# Mutating a helical minibinder at the surface of a C40 peptidase

The starting design was a minibinder of 68 residues that laid its first and third helices against a C40 family peptidase from Prevotellaceae. Nothing was measured: every structure and every effect on binding described here was computed.

Target sequence: MTGASLVDRAKDFLGRPYHYGSKGPSSFDCSGFTGYVYKSMNIKIGASSRDQWQEGIAIDDKEDVKVGDLVFFGSNSHYIGHVGIVCEVKGNGDFKFIHSSIARGVTISDIEDDYYTRKYRGARRILGDY

Starting binder sequence: GEEEESEEEKKLKARAMKNAYAGIKALQKKKGKSDKWFKKMMKKAKKAIEEEPDIKLDEFLHEIEQMQ

Here is the predicted structure of the unmutated complex.
């Protein structure tokens, strides 16, 4: 319920460009985007992807992600460099996420893309409804 | 595989390079760093873009921001 509303809000920004250090609404870096979307729902999260990686409840299995969860990517679990928001759960550990890509701006990508699968590190649930 | 690039991929890497340039230039100004430092950081950014721009470049830019 709340996750669907968060994602509807996030989709309002599809196509906005990536700019380093930007926190919206005209442009976003990766954690600025997630932070802005959550803030619009009156939920404050950390300023960087590394800060956000420490928040909420850890979701260890990709099969357990829900719409609205934060999903994280990096060289390993100690070096998180990118974050997005789950926008569609496809089942079987597959999902789509909305994020500010340095190359594409705010866009939807699929975890099945090998580029993201290899660097996926985990998810965090911020929405404290369960 | 990784040795081949489409025209679309080249354009996406160019956009990432433009964003890296802007970010590192802003950090140079904020931290009072030399042009030699700027060139060094751009060389590292180019390597990150060739590998994994959404991941390694974001990691790198964040690290630079935290440096004294």

Helix 1 of the binder ran past the target's Arg104, Ala103, Ile102, Tyr18 and Tyr20. Helix 3 set Ile55 against the target's Phe73, Gly74, Tyr115 and Lys119, then continued across surface loops toward Tyr20. The binder loop just before helix 3 lay beside target Tyr115, Arg118 and Lys119. Each trial was built on and compared with the best design so far, called the reference.

## Trial 1: E52Q

Binder Glu52, in that loop, rested on the target's Tyr115 and Lys119 and formed salt bridges with Arg118 and Lys119. For E52Q, predicted binding to the target was lower. The variant could not be placed with confidence and was set aside. Glutamine keeps the size of glutamate without its charge, so the starting design probably relied on attraction to this basic patch.

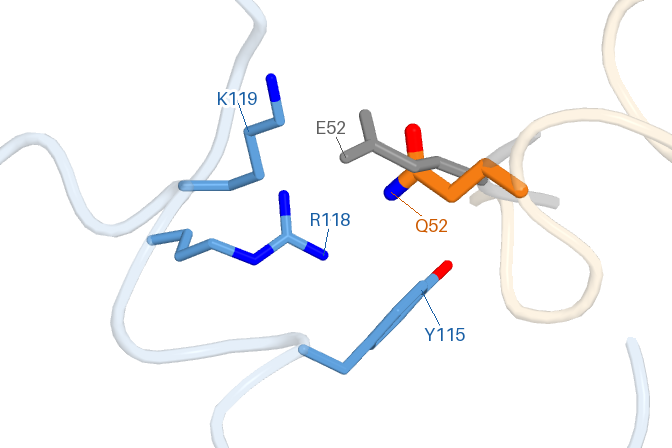
E52Q beside Tyr115, Arg118 and Lys119, with the old side chain gray, the new one orange and the target's residues blue. Only one of the repeated predictions is pictured each time, with dashes for its possible hydrogen bonds; a bond that most other predictions lack is treated as absent in the text.

## Trial 2: L27S and P53Q

Binder Leu27, in helix 1, lay against target Tyr20, and the loop residue Pro53 against target Tyr115. Following L27S and P53Q, modelled binding was reduced, and neither was kept. No reliable pose emerged. Both mutations exchanged a nonpolar neighbour of an aromatic ring for a polar one, and either could have been responsible.

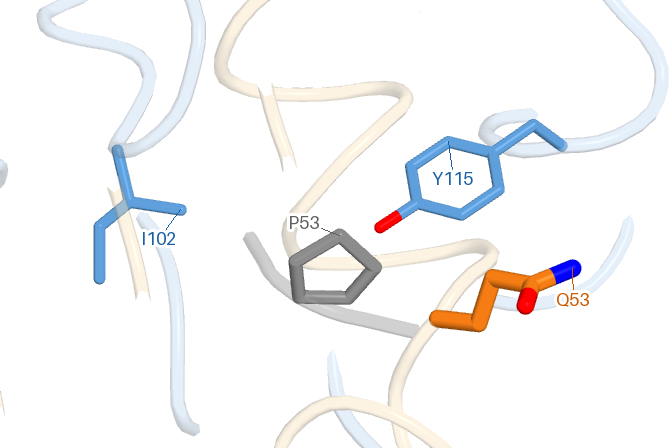
P53Q with target Ile102 and Tyr115.

## Trial 3: D54N and L61R

Asp54 began the binder's helix 3, hydrogen bonding to the target's Ser101, Tyr116 and Ile102 backbone, and through its own backbone to His82 and Tyr115. Binder Leu61 met target Tyr20. In terms of predicted binding, D54N with L61R was a step backward from the reference, which was retained. The pose was too uncertain to show whether the lost acid or the added base mattered more.

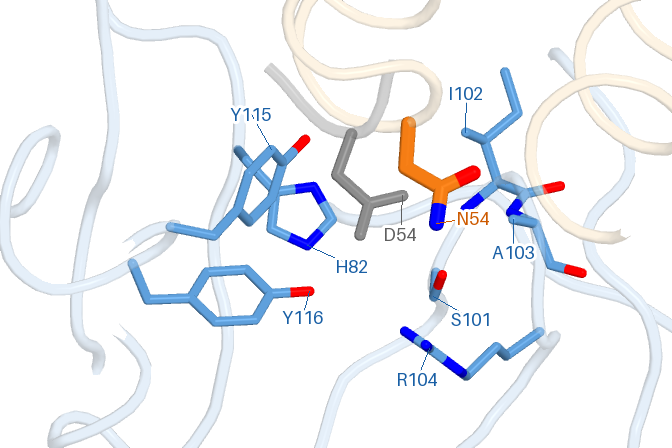
D54N among target His82, Ser101, Ile102, Tyr115 and Tyr116.

## Trial 4: L27K, E59R and Q66F

Binder Leu27 touched target Tyr20. In helix 3, Glu59 hydrogen bonded to the target's Ser75 and leaned on Tyr79 and Gly81, while Gln66 grazed target Arg50. According to the prediction, the L27K, E59R and Q66F variant bound worse than the reference. It had no dependable pose and was dropped. Arginine may have been unable to replace glutamate as a hydrogen bond acceptor at Ser75, although its effect was not isolated.

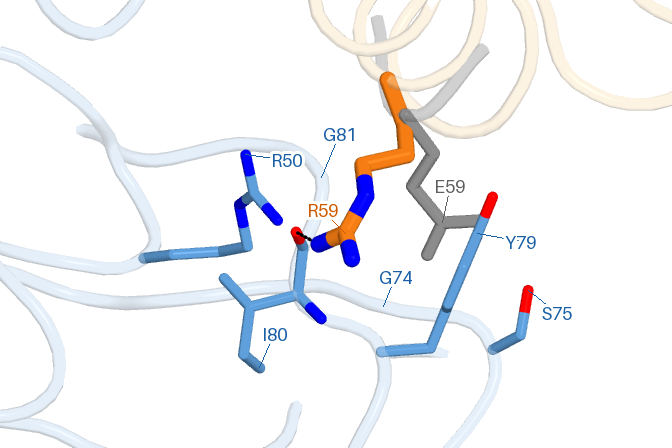
E59R near target Arg50, Ser75, Tyr79 and Gly81.

## Trial 5: D58E and Q66N

Binder Asp58, in helix 3, hydrogen bonded to target Tyr18 and His82, and Gln66 only just reached target Arg50. The D58E and Q66N variant showed essentially unchanged computed binding, so the reference stood. Glu58 preserved both bonds and also touched target Cys30, while Asn66 remained peripheral. These conservative exchanges apparently left the chemistry much as it was.

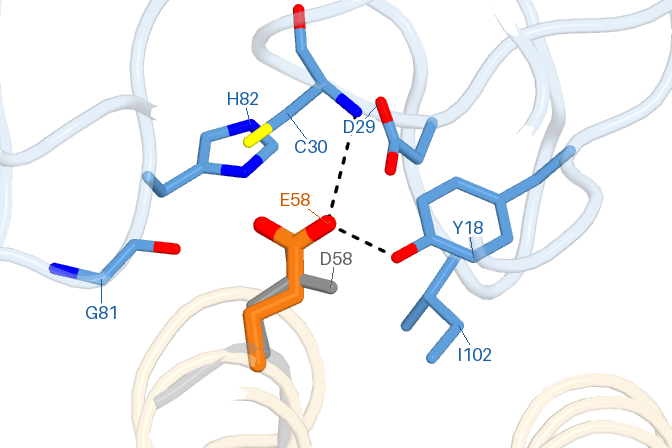
D58E with target Tyr18, Cys30 and His82.

## Trial 6: G23A, D54Y and Q66R

Binder Gly23, in helix 1, scarcely met target Tyr20. Asp54 held its polar network around target Ser101, and Gln66 skirted target Arg50. The predicted verdict on G23A, D54Y and Q66R was improved binding, and the variant became the reference.

Ala23 now packed against target Tyr20, Tyr54 traded the polar network for contact with target Ala103, and Arg66 lay against target Arg50 despite their like charges. Binder Glu52 also left the target's Arg118 and Lys119 for Arg104. Added nonpolar contact and alanine's preference for helices may have helped, but no single mutation could be credited.

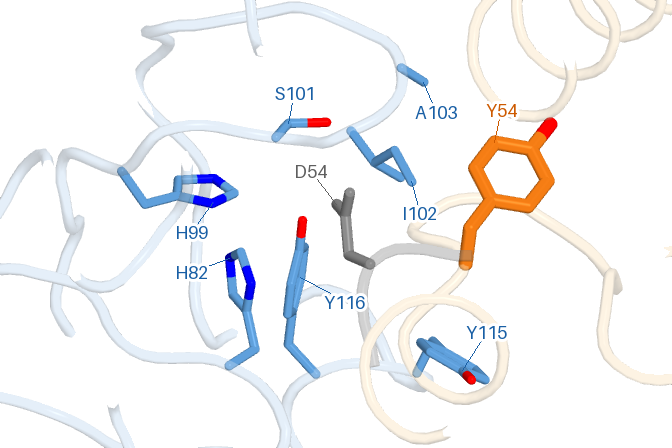
D54Y among target His82, Ser101, Ile102, Ala103 and Tyr115.

## Trial 7: P53D

In the new reference, the binder's loop residue Pro53 sat against target Tyr115 and Tyr116. For P53D, predicted binding was much higher, and the mutation was carried forward. Asp53 formed a salt bridge with target Lys119 and a hydrogen bond with Tyr115, which also gained bonds to the backbone of binder Tyr54 and Ile55. The likely advantage was that an acid once more faced the basic patch vacated by Glu52.

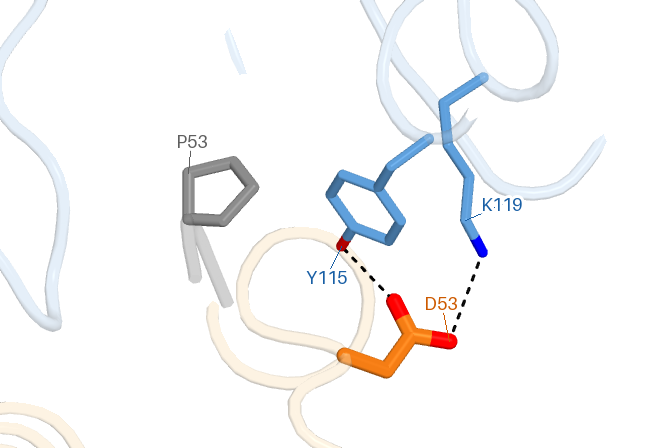
P53D beside target Tyr115 and Lys119.

## Trial 8: L12A and D58V

Binder Leu12, in helix 1, covered target Ala103 and Arg104, while Asp58 still hydrogen bonded to target Tyr18 and His82. Following L12A and D58V, modelled binding was enhanced, and both entered the reference. Ala12 kept the same neighbours, and Val58 gave up the hydrogen bonds to rest on target Ile102. Binder Leu27 and Arg66 lost their packing against the target. A smaller residue 12 may have fitted more easily, or valine may have avoided the cost of stripping water from an acid; the trial could not separate the two.

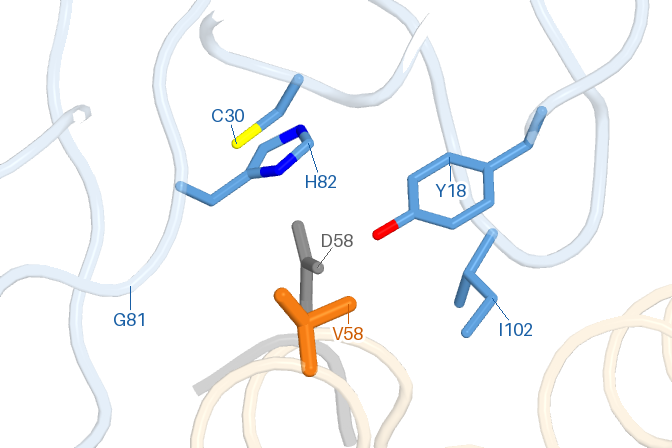
D58V with target Tyr18, His82 and Ile102.

## Trial 9: D53P

D53P restored the binder's original proline where Asp53 had engaged target Tyr115 and Lys119. In terms of expected binding, it was a large step backward, and Asp53 stayed. Proline touched target Tyr115 and Tyr116, but the salt bridge and hydrogen bond disappeared, as did the backbone bond from binder Tyr54 to Tyr115. Packing alone seemed a poor substitute for a charged partner to Lys119.

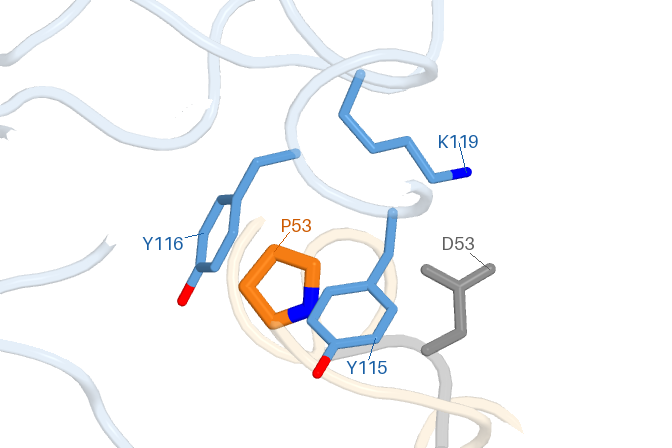
D53P beside target Tyr115, Tyr116 and Lys119.

## Trial 10: E4N

Glu4, in the binder's N-terminal loop, made no lasting contact with the target. According to the prediction, the E4N variant bound about as well as the reference, and it was not adopted. Asn4 was equally detached, which presumably explained the indifference.

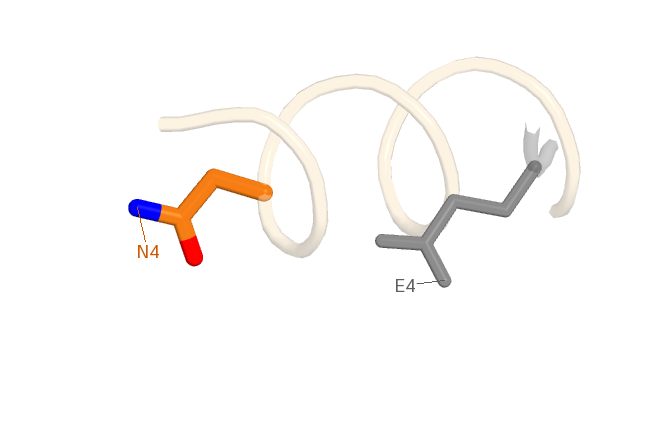
E4N, with no target residue near enough to be drawn.

## Trial 11: K56E

Binder Lys56, in helix 3, brushed target Ser75 and Tyr115. The K56E variant showed practically unchanged predicted binding, leaving the reference in place. Glu56 gained a hydrogen bond to Ser75, but at the edge of an interface such a bond may do little more than replace one with water.

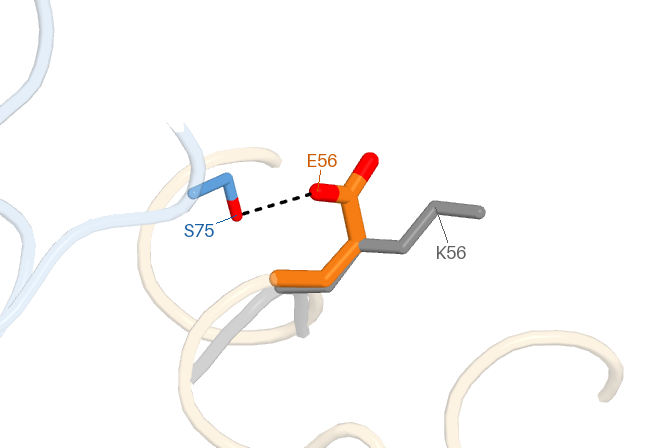
K56E with target Ser75.

## Trial 12: D53E and E59Y

Binder Asp53 engaged target Tyr115 and Lys119, and Glu59 hydrogen bonded to both the side chain and backbone of target Ser75. The computed verdict on D53E with E59Y was sharply reduced binding, and the pair was discarded. Glu53 kept the salt bridge but lost Tyr115. Tyr59 lay against target Arg50 and Tyr79, with no bonds to Ser75. Losing those bonds was a plausible cause, though this trial alone could not apportion the effect.

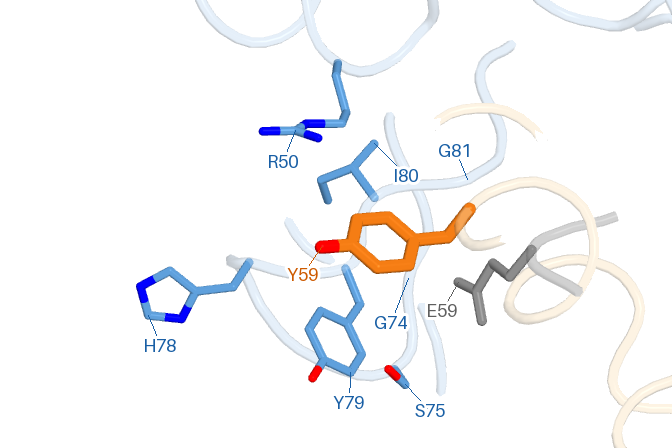
E59Y near target Arg50, Ser75, Tyr79 and Gly81.

## Trial 13: A26E, I49V and E65N

Binder Ala26 in helix 1 and Ile49 in helix 2 had no persistent target partners, whereas Glu65 in helix 3 touched and hydrogen bonded to target Tyr20. For A26E, I49V and E65N together, predicted binding was roughly steady, and none was kept. Glu26 bonded to target His19, Val49 stayed clear of the target, and Asn65 hardly reached Tyr20. The changes may have been individually minor or may have offset one another.

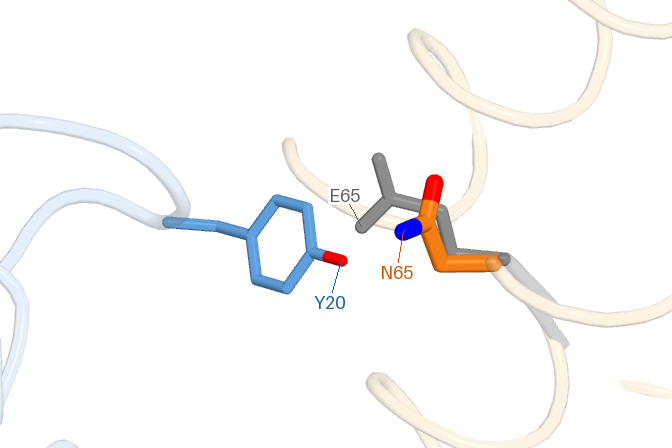
E65N with target Tyr20.

## Trial 14: A12P, A16I and K56H

In the binder's helix 1, Ala12 touched target Ala103 and Arg104, and Ala16 also met Ala103. Binder Lys56 lay at the fringe of target Ser75 and Tyr115. Following A12P, A16I and K56H, modelled binding was greatly reduced, and the reference held. Pro12 lost contact with the target, Ile16 reached both Ile102 and Ala103, and His56 remained marginal. Binder Tyr54 also parted from Ala103. Proline may have distorted the helix, or the bulkier isoleucine may have crowded Tyr54.

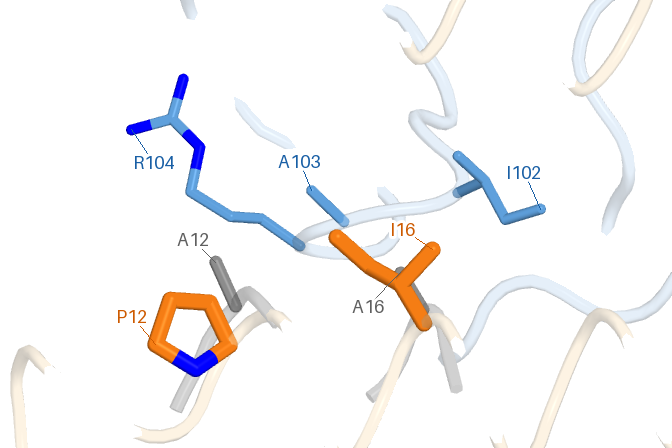
A16I and A12P beside target Ile102, Ala103 and Arg104.

## Trial 15: E65N

Here E65N alone replaced the binder glutamate that hydrogen bonded to target Tyr20. In terms of predicted binding, it was neither a gain nor a loss, and it was not retained. Asn65 still lay against Tyr20, and binder His62 now supplied a hydrogen bond to it, perhaps compensating for the one removed.

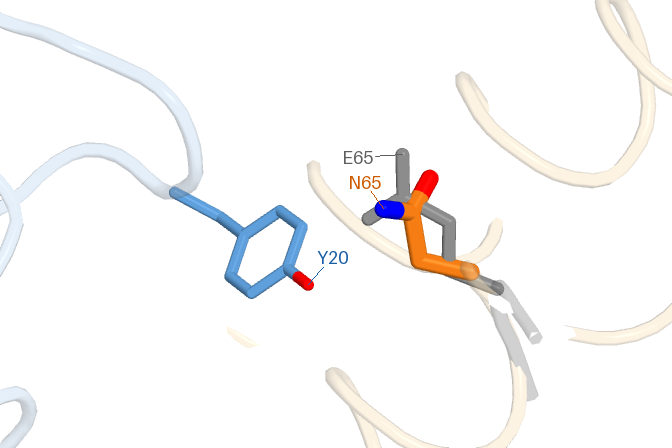
E65N beside target Tyr20.

## Trial 16: E8I, D53E and E65D

Binder Glu8, in helix 1, grazed target Arg104; Asp53 held target Tyr115 and Lys119; and Glu65 bonded to target Tyr20. According to the prediction, the E8I, D53E and E65D variant bound much like the reference, which remained in place. Ile8 stayed peripheral, Asp65 kept the Tyr20 contacts, and Glu53 retained only the salt bridge. Barring compensation by the other mutations, this suggested that charge mattered most at position 53 and that E59Y was the likelier cause of the loss in trial 12.

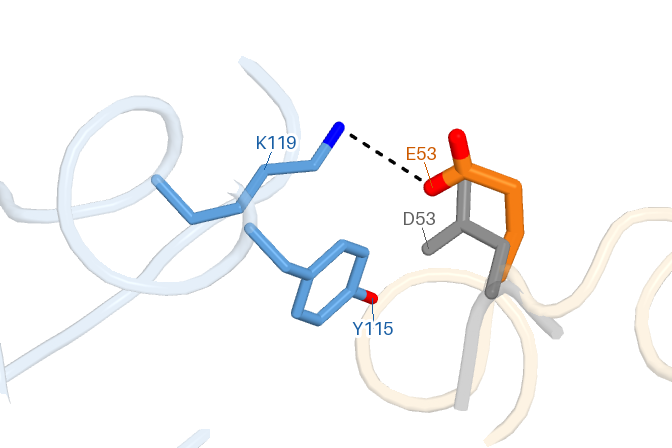
D53E with target Tyr115 and Lys119.

## The final design

The best design came from trial 8 and carried L12A, G23A, P53D, D54Y, D58V and Q66R. It was predicted to bind far better than the starting design, with a confidently modelled interface.

Final binder sequence: GEEEESEEEKKAKARAMKNAYAAIKALQKKKGKSDKWFKKMMKKAKKAIEEEDYIKLVEFLHEIERMQ

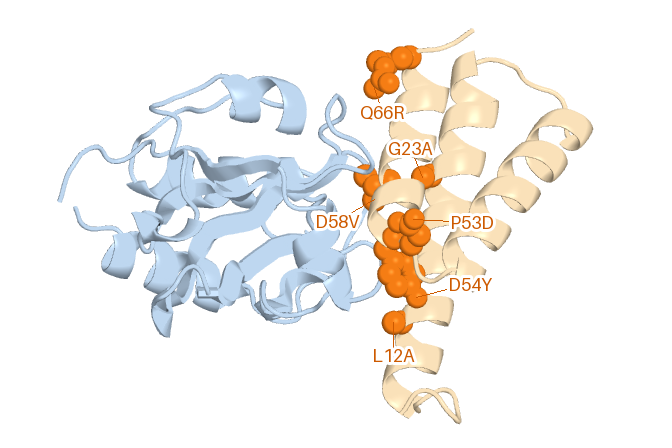
The whole final complex, with the target pale blue, the binder pale orange and the side chains that differ from the start as orange spheres.

## What this target wants from a binder

The predictions most clearly favored an acid at binder position 53, facing target Lys119. Aspartate also bonded to Tyr115, although glutamate appeared tolerable. Nearby, binder Ile55 supplied a hydrophobic anchor among target Phe73, His82, Tyr115 and Tyr116, and Glu59 supplied hydrogen bonds to target Ser75.

Around target Ile102 and Ala103, the favored binder surface was largely nonpolar: small alanines at 12 and 16, together with Tyr54, Leu57 and Val58, while Asn19 bonded to the Ile102 backbone. Binder Ala23, Leu61 and His62 surrounded target Tyr20. These preferences rested on modelled contacts and combined mutations, whereas positions 4, 56 and 65 each tolerated a substitution made alone.

The predictions argued against leaving the Lys119 patch without an acid, especially by placing proline at 53. Less certainly, because the mutations came in groups, they disfavored arginine or tyrosine at 59, polar replacements for the leucines at 27 and 61, and proline or added bulk where helix 1 passed target Ala103.